The target was an ArsR family transcriptional regulator.

Target sequence: MSATNSDARNRGWQNDDPIDPQAVLAALDDDACRAILEATAEESLTATEVSEKCDIPMSTAYRKVEMLTEAELVDEQVRINTSGKHATEYRKSFDDVLVSVADEGIEIEMTTPETDSGSGYSSTPAVADD

Starting minibinder sequence: SLPREELLEIRDENGELRDFEPGNFGKGFNVRLTIYDFSKYSEEDRELMFRAIRAFKKLVAAVYANDPEEQRRYLREFAEQSREVRRLLQ

In silico complex, binder last:
């Protein structure tokens, strides 16, 4: 039983649920999913905004953000506008994805955006600045 | 942030980078795909990355299917993509 979780890149996100490598790769191999990831890299978007920016039908936008959310490639949050209405918005959740195939199985690791990363290996998982 | 050798890696059981050659691989190597923020790549570099993702997806599916002939096929395809990316980065 090892309690050493000093590899922040490896351990910080694997404690909850295992990420499904096939779901991740299916999303990254999908043209619409890739476009959504690009559009949400620096800002959070609702599905309507995704549809507009990526020039895809609303039904496609909903299905693809769901696919991305299930693969843990985007994060969801609630937007409350000045009129009090609620909408779900989506933001790319990672900087890098590492997928490994080895004798003991398939592993996936993701890194999150960092605001003060830079010097060497030492890093605290960064919070995206918006 | 840029396509590099780390983007598409094949490592032996000791963690050493290897090119795929017939006879170079025994048991106990791993294959890694690192996907950087591809929005910062040129269209040509993105295309190479997307082909590598597709090849790696097929390799992973062959592993889940426990199909060694398909695993070797797609490992070879993945290694070819890795060499092409490395040539472009030089």
């Amino acid at each position: 039983m090892s309690a050493t979780n000093s590899d922040a890149r490896n351990r910080g996100w694997q404690n909850d649920d295992p990420i499904d490598p096939q779901a991740v790769l299916a999303a990254l191999d999908d043209d619409a999913c890739r476009a959504i990831l690009e559009a949400t890299a620096e800002e959070s978007l609702t599905a309507t905004e995704v549809s507009e920016k990526c020039d895809i039908p609303m039904s496609t936008a909903y299905r693809k953000v769901e696919m991305l959310t299930e693969a843990e490639l985007v994060d969801e949050q609630v937007r409350i506008n000045t009129s009090g209405k609620h909408a779900t918005e989506y933001r790319k959740s990672f900087d890098d994805v590492l997928v490994s195939v080895a004798d003991e199985g398939i592993e996936i690791e993701m890194t999150t955006p960092e605001t003060d990363s830079g010097s060497g290996y030492s890093s605290t998982p960064a919070v995206a600045d918006d | 942030s840029l396509p590099r050798e780390e983007l598409l890696e094949i490592r032996d059981e000791n963690g050493e980078l290897r090119d795929f050659e017939p006879g170079n691989f025994g048991k106990g190597f791993n294959v890694r795909l690192t996907i950087y923020d591809f929005s910062k790549y040129s269209e040509e570099d993105r295309e190479l990355m997307f082909r590598a993702i597709r090849a790696f997806k097929k390799l992973v599916a062959a592993v889940y299917a426990n199909d060694p002939e398909e695993q070797r096929r797609y490992l070879r395809e993945f290694a070819e993509q890795s060499r092409e990316v490395r040539r472009l980065l030089q």

All structures and binding outcomes described here were computed, and none was measured.

The first mutant changed binder loop residue Lys27 to Glu. With this edit in place, the binder was predicted to bind about as tightly as before. Both side chains only grazed target Asp103, which may explain why reversing the charge near an acidic residue mattered so little. The starting design remained the incumbent, meaning the best design so far.

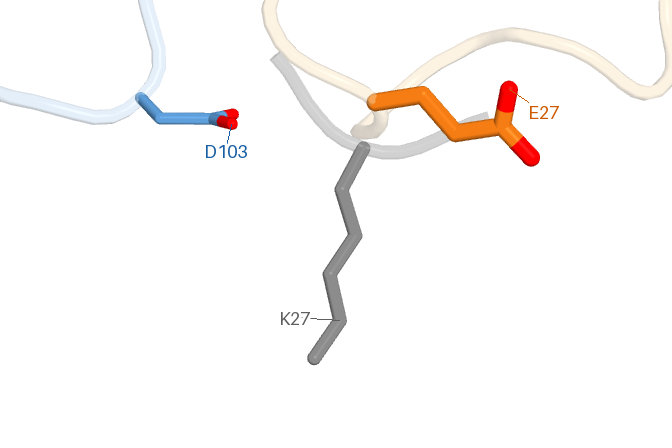
Lys27 to Glu beside target Asp103, with the old side chain in gray, the new one in orange and the target in blue. Dashes in these pictures mark polar contacts in a single prediction; a bond that most other predictions lack is treated as absent in the text.

The Ile35 to Leu mutant, modelled in complex with the target, seemed no different as a binder and was not retained. Ile35, in the binder's second strand, had rested against target Leu28 and Val97 and shared a backbone hydrogen bond with Val97. Leucine kept only the Leu28 contact, while binder Tyr36 lost target Asp96 and binder Phe38 lost target Arg34. The contacts did not explain why these losses were tolerated.

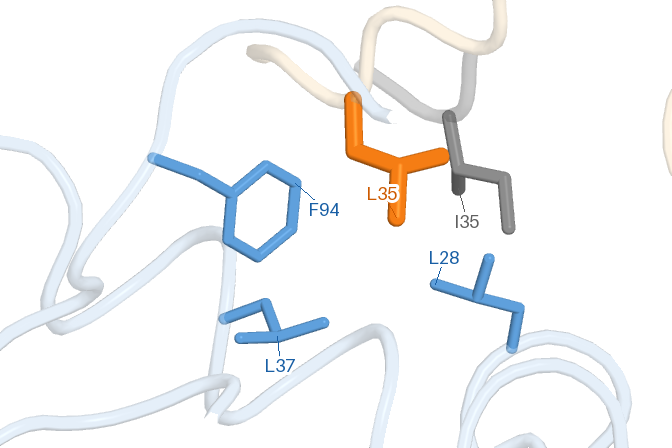
Ile35 to Leu near target Leu28, Leu37 and Phe94, with the old binder overlaid on the new pose.

For Ser39 to Ala, in a binder loop, the prediction was enhanced binding. Serine had scarcely reached target Glu38, whereas alanine packed against it. Nearby, binder Asp37 settled against target Asp95 despite their like charges. Removing the hydroxyl may have let the loop lie closer to the nonpolar stem of the glutamate. This mutant became the incumbent.

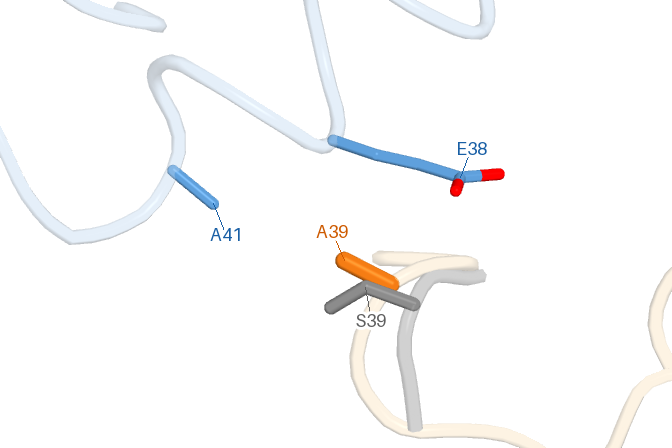
Ser39 to Ala with target Glu38 and Ala41.

The binder was next altered by Gln81 to Ile, in its second helix, and its predicted grip stayed much as it was. Neither residue made a lasting contact with the target. Elsewhere, binder Asn30 parted from target Ala102, and binder Asp37 lost both its backbone hydrogen bond to target Asp95 and its proximity to that residue's charge. The edit was dropped.

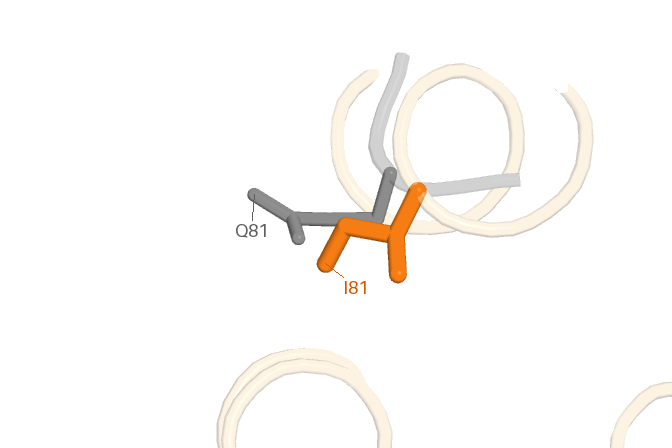
Gln81 to Ile, with the old binder overlaid on the new pose and no target residue near enough to draw.

Modelling of Asp37 to Thr placed it below the incumbent. In this binder loop, aspartate had formed a salt bridge with target Lys92, packed against target Asp95 and made backbone hydrogen bonds to target Asp95 and Asp96. Threonine merely brushed Lys92, and binder Ile53 also lost contact with target Asp29. The small, neutral side chain apparently gave up these interactions without supplying replacements, and Asp37 was kept.

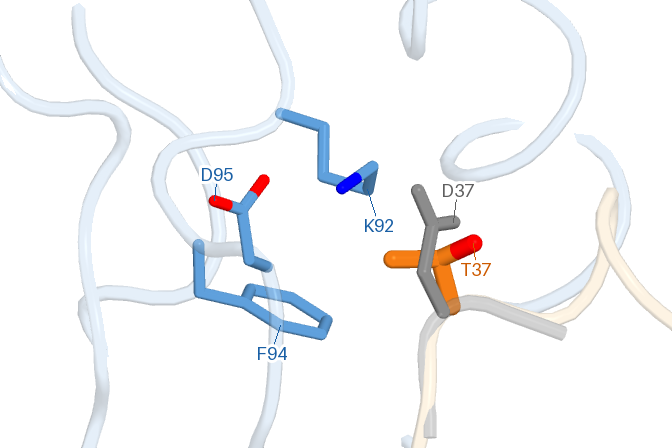
Asp37 to Thr with target Lys92, Phe94 and Asp95.

After Glu6 to Lys, in a loop near the binder's amino terminus, the modelled interface was plausibly more stable. Neither residue steadily touched the target, so any effect was presumably indirect. Binder Arg32 gained a hydrogen bond to target Ser100, and binder Phe56 and Leu59 gained packing against target Ser100 and Val101, respectively. Binder Asn30, Ile35 and Asp37 each lost some packing. A more positive binder might suit this acidic target, although the contacts did not establish that. Lys6 joined Ala39 in the incumbent.

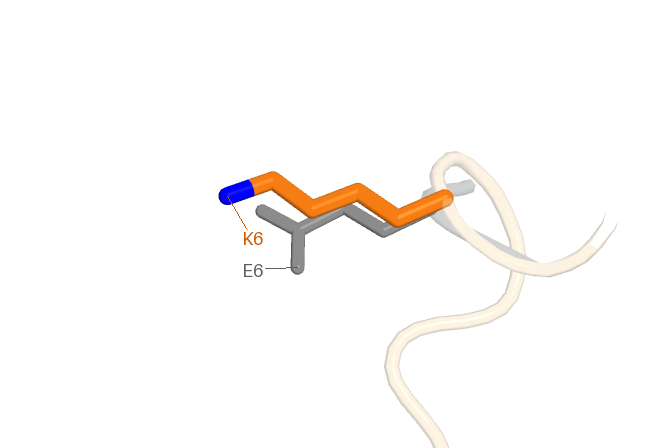
Glu6 to Lys, with no target residue near enough to draw.

Once Phe56 to Met and Tyr74 to Arg were introduced together, the binder was predicted to bind more tightly. In its first helix, Met56 preserved the packing against target Leu25, Val99 and Val101 but not Ser100. Position 74, in the second helix, had no lasting target contact either way. The hydrogen bond from binder Arg32 to target Ser100 disappeared, as did the close approach of like charges between binder Asp37 and target Asp95. Flexible methionine may have fitted the hydrophobic patch well, or the added positive charge may have helped, but neither edit was tested alone. Both were carried forward.

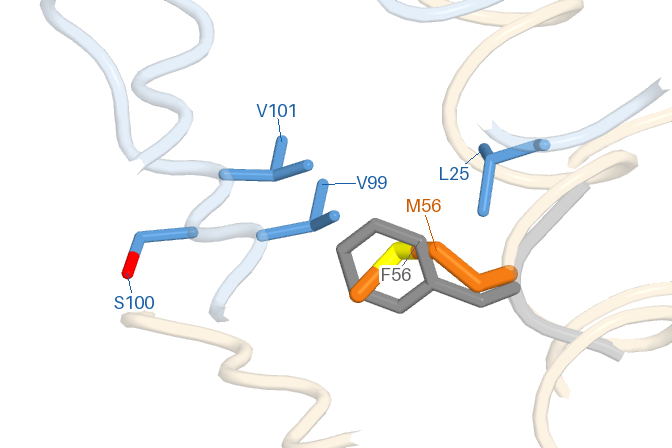
Phe56 to Met with target Leu25, Val99, Ser100 and Val101.

The mutant combining Gly28 to Asn with Tyr64 to Ile seemed, when modelled, a weaker binder and was discarded. Binder loop position 28 kept its backbone hydrogen bond to target Asp103, and position 64, in the first helix, still lay against target Gln22 and Ile106. Binder Ile35 regained target Val97, and binder Arg54 exchanged proximity to target Arg34 for a salt bridge with target Asp29. These contacts did not account for the decline. Losing either glycine's backbone freedom or tyrosine's broad ring could have contributed.

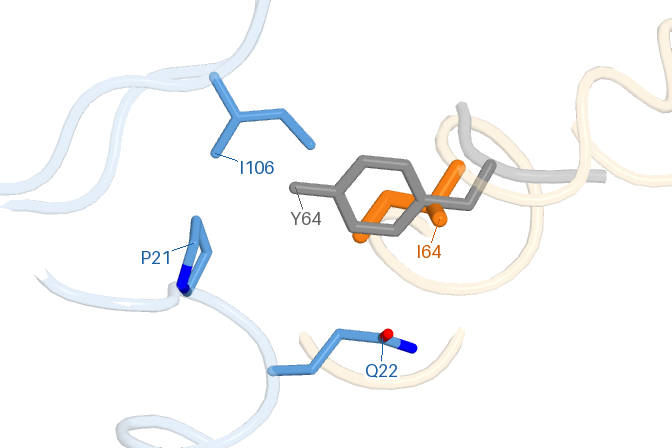
Tyr64 to Ile with target Pro21, Gln22 and Ile106.

For Gly26 to Pro, the prediction was no appreciable effect on binding. This binder loop position made only glancing contact with target Asp103 before and after. Proline restricts the backbone far more than glycine does, so flexibility here appeared unimportant. The incumbent stood.

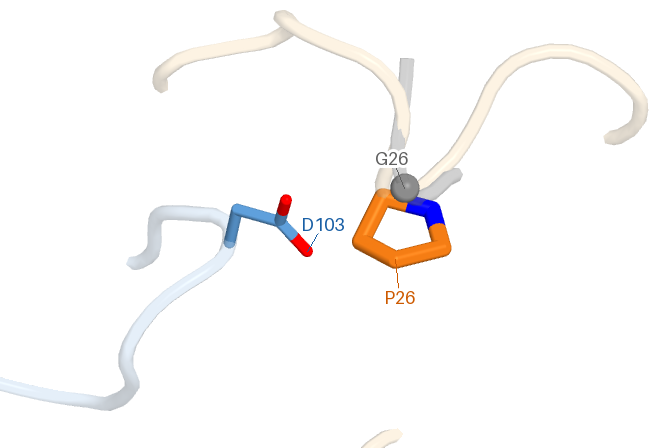
Gly26 to Pro beside target Asp103.

Altering the binder by Lys27 to Ile left its expected hold on the target essentially unchanged. Like lysine, isoleucine only skimmed target Asp103, and it found no hydrophobic partner from this loop. The edit was not kept.

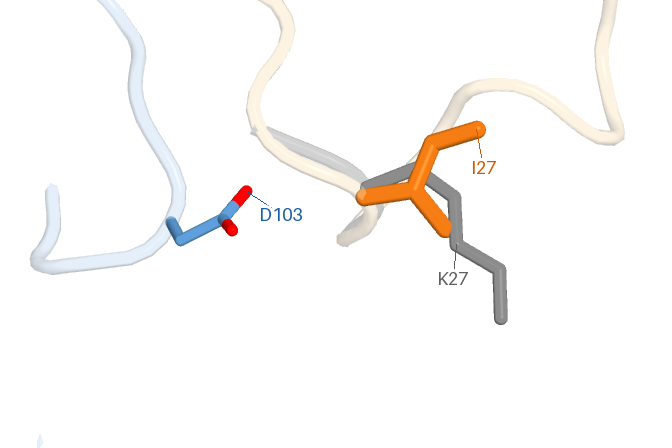
Lys27 to Ile beside target Asp103, with the old binder overlaid on the new pose.

The computed ranking of Asp37 to Tyr with Lys57 to Tyr put the pair below the incumbent. In the binder loop, Tyr37 traded the salt bridge with target Lys92 for packing against target Ala41 and Lys92, keeping the backbone hydrogen bond to target Asp95. In the first helix, Tyr57 kept target Leu25 and reached Gln22, but lost lysine's packing and salt bridge with target Asp29. Binder Arg54 paired with Asp29 instead. Removing the original charge pairs may have cost more than the rings returned, though the edits could not be judged separately. Neither was retained.

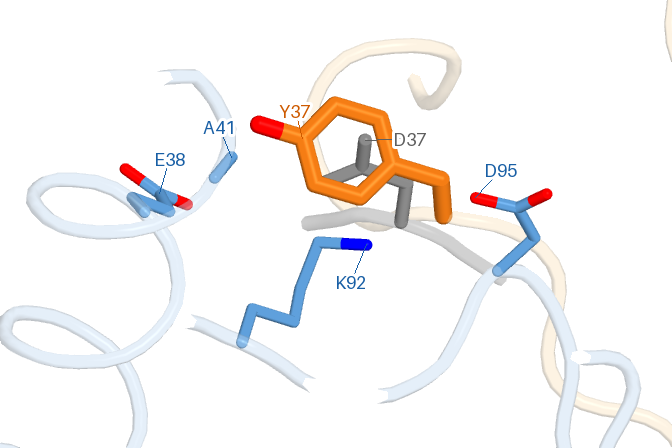
Asp37 to Tyr with target Glu38, Ala41, Lys92 and Asp95.

After Met56 to Trp, the interface was predicted to be far less stable. Methionine had reached from the binder's first helix to target Leu25, Val99 and Val101, whereas the mutant could not be placed reliably on the target. Because phenylalanine had also fitted here, the likely problem was the greater bulk of tryptophan's fused rings. Met56 stayed.

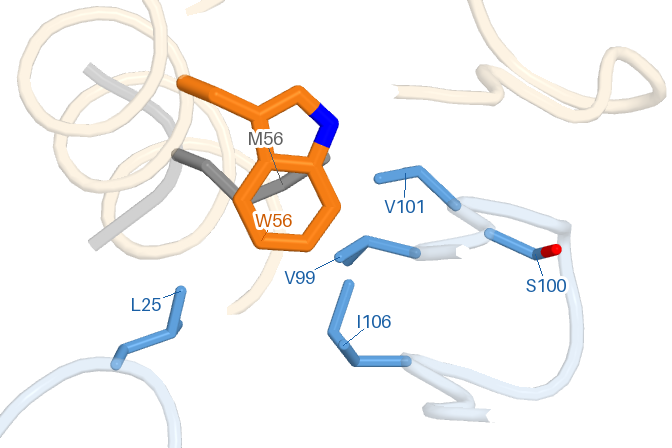
Met56 to Trp with target Leu25, Val99, Ser100, Val101 and Ile106.

With Phe38 to Trp in place, the binder was expected to bind as before. Phenylalanine in this loop had lain against target Leu28, Arg34 and Glu38. Tryptophan kept these partners, reached target Leu37 and donated a hydrogen bond to Glu38. Among other shifts, binder Tyr36 lost target Asp96, and binder Asp37 again approached the like charge of target Asp95. The site seemed to have room for a larger ring without rewarding it, and the edit was dropped.

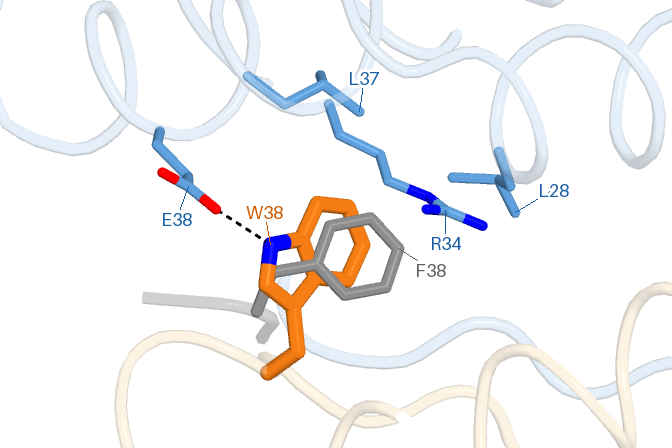
Phe38 to Trp with target Leu28, Arg34, Leu37 and Glu38.

The mutant carrying Phe50 to Tyr and Met56 to Phe, both in the binder's first helix, seemed no different in the modelled complex. Tyr50 leaned on target Arg34 as phenylalanine had, and Phe56 added target Ser100 to the contacts made by methionine. Unless the edits offset each other, position 56 accepted either side chain, which cautioned against crediting the earlier gain to methionine alone. The incumbent was unchanged.

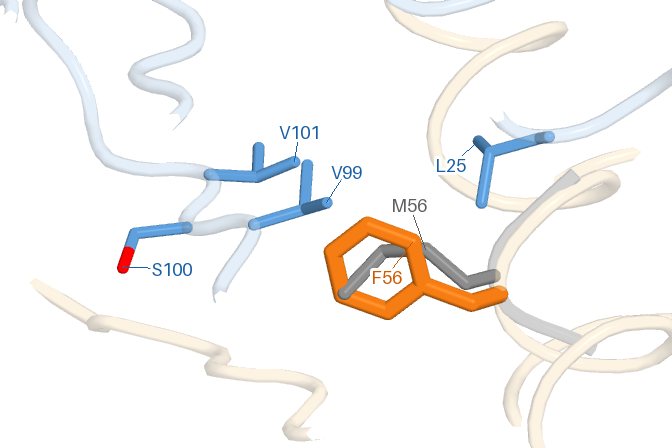
Met56 to Phe with target Leu25, Val99, Ser100 and Val101.

For Lys27 to Arg, the predicted effect on binding was negligible. Arginine preserved the loop's positive charge but still hardly reached target Asp103, and binder Ile35 lost its contact with target Leu28. With acidic, hydrophobic and basic replacements faring alike, position 27 appeared peripheral. Lysine was kept.

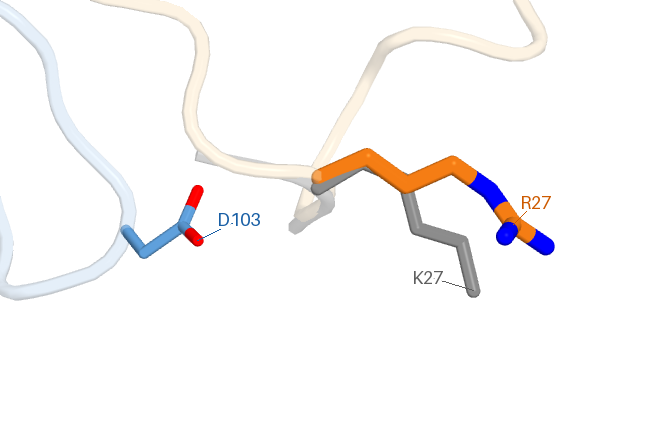
Lys27 to Arg beside target Asp103.

The binder was then altered by Lys27 to Leu and Asp37 to Phe, and its computed grip remained about the same. Leu27 stayed at the fringe of target Asp103. Phe37 gave up the salt bridge to target Lys92 and the backbone hydrogen bond to target Asp95, but spread across target Leu37, Glu38, Ala41 and Lys92. Binder Ile35 and Ala39 gained packing, binder Arg54 paired with target Asp29, and binder Ile53 lost target Leu28. Aromatic packing may have replaced the polar contacts in a way that threonine could not. Neither edit was carried forward.

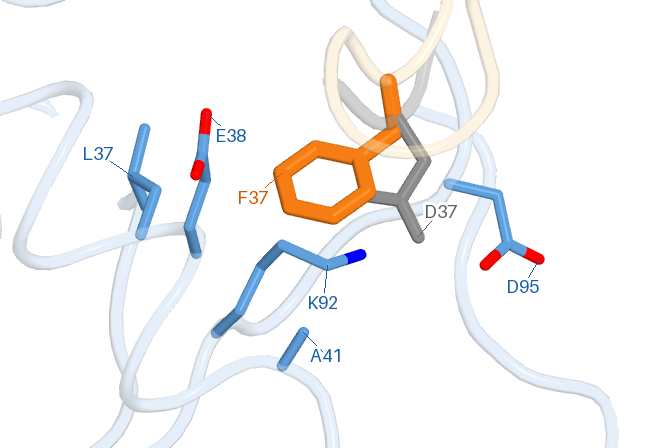
Asp37 to Phe with target Leu37, Glu38, Ala41, Lys92 and Asp95.

Modelling of Val31 to Ile placed it level with the incumbent, which was retained. This position in the binder's second strand bonded to target Val101 through the backbone, and either β-branched residue could support that pairing. Binder Arg32 gained a hydrogen bond to target Ser100 and binder Leu33 packed against target Val99, without evident benefit.

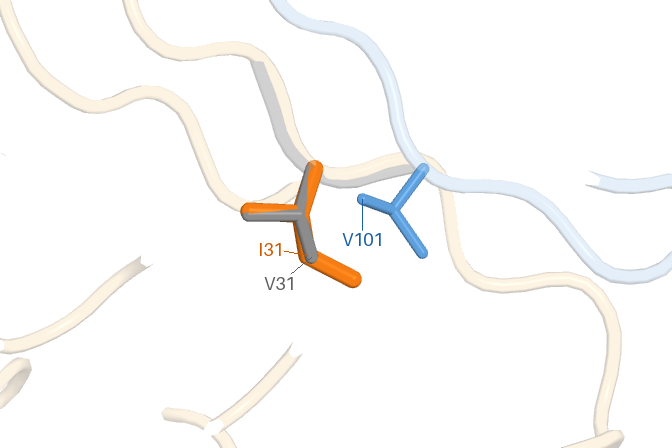
Val31 to Ile beside target Val101.

After Met56 to Trp together with Val60 to Tyr, the modelled interface appeared far less stable. These positions lay a turn apart in the binder's first helix, with Met56 against target Leu25, Val99 and Val101, and Val60 against target Gln22, Leu25 and Ile106. No dependable arrangement of the mutant complex emerged, which suggested crowding. Trp56 alone had already produced a large decline, so the effect of Tyr60 remained unknown. Both edits were rejected.

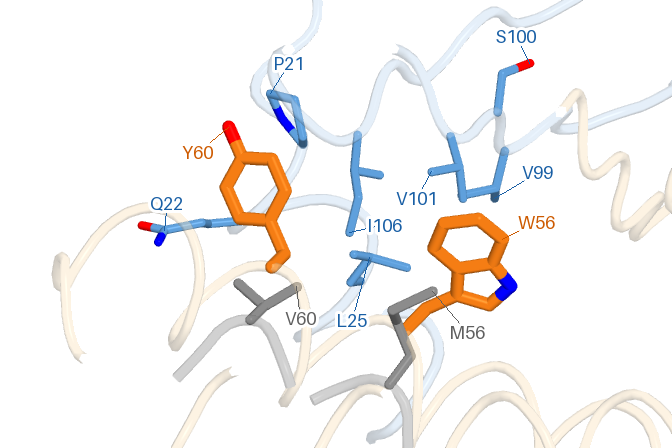
Met56 to Trp and Val60 to Tyr with target Pro21, Gln22, Leu25, Val99, Ser100, Val101 and Ile106.

Once Leu33 to Ile was made in the second strand, the binder was predicted to bind much as it had. Isoleucine maintained the backbone hydrogen bond with target Val99 and added packing against it, while binder Arg32 gained a hydrogen bond to target Ser100. As at position 31, strand pairing seemed to matter more than the choice between similar side chains. The edit was not retained.

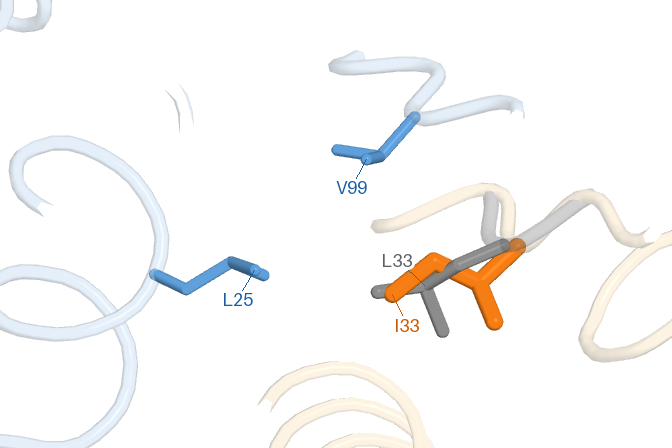
Leu33 to Ile with target Leu25 and Val99.

The best design overall carried Glu6 to Lys, Ser39 to Ala, Phe56 to Met and Tyr74 to Arg. It was predicted to bind far better than the starting design, and its interface was modelled with confidence.

Final binder sequence: SLPREKLLEIRDENGELRDFEPGNFGKGFNVRLTIYDFAKYSEEDRELMFRAIRAMKKLVAAVYANDPEEQRRRLREFAEQSREVRRLLQ

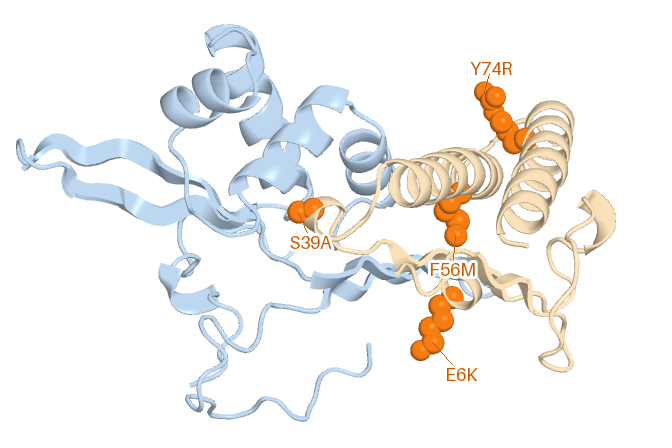
The final complex, with the target in pale blue, the binder in pale orange and the side chains that differ from the start as orange spheres.

The predictions favored a binder that paired a strand with the target's strand and laid a helix across the adjacent hydrophobic surface. Binder positions 31, 33 and 35 made backbone hydrogen bonds to target Val101, Val99 and Val97, and accepted similar aliphatic residues. Binder Ile53, Met56, Leu59, Val60, Val63 and Tyr64 covered target Leu25, Leu28, Val99, Val101 and Ile106, with methionine or phenylalanine suiting position 56. Aromatic residues at binder positions 38 and 50 lay against target Arg34, and alanine was preferred to serine at 39. Binder Asp37 and Lys57 supplied salt bridges to target Lys92 and Asp29, although phenylalanine appeared a workable alternative at 37. Added positive charge away from the interface accompanied predicted gains, whereas edits at binder positions 26 and 27 offered nothing. The predictions argued against threonine at 37, tyrosines at both 37 and 57, Asn28 combined with Ile64 and, most strongly, tryptophan at 56.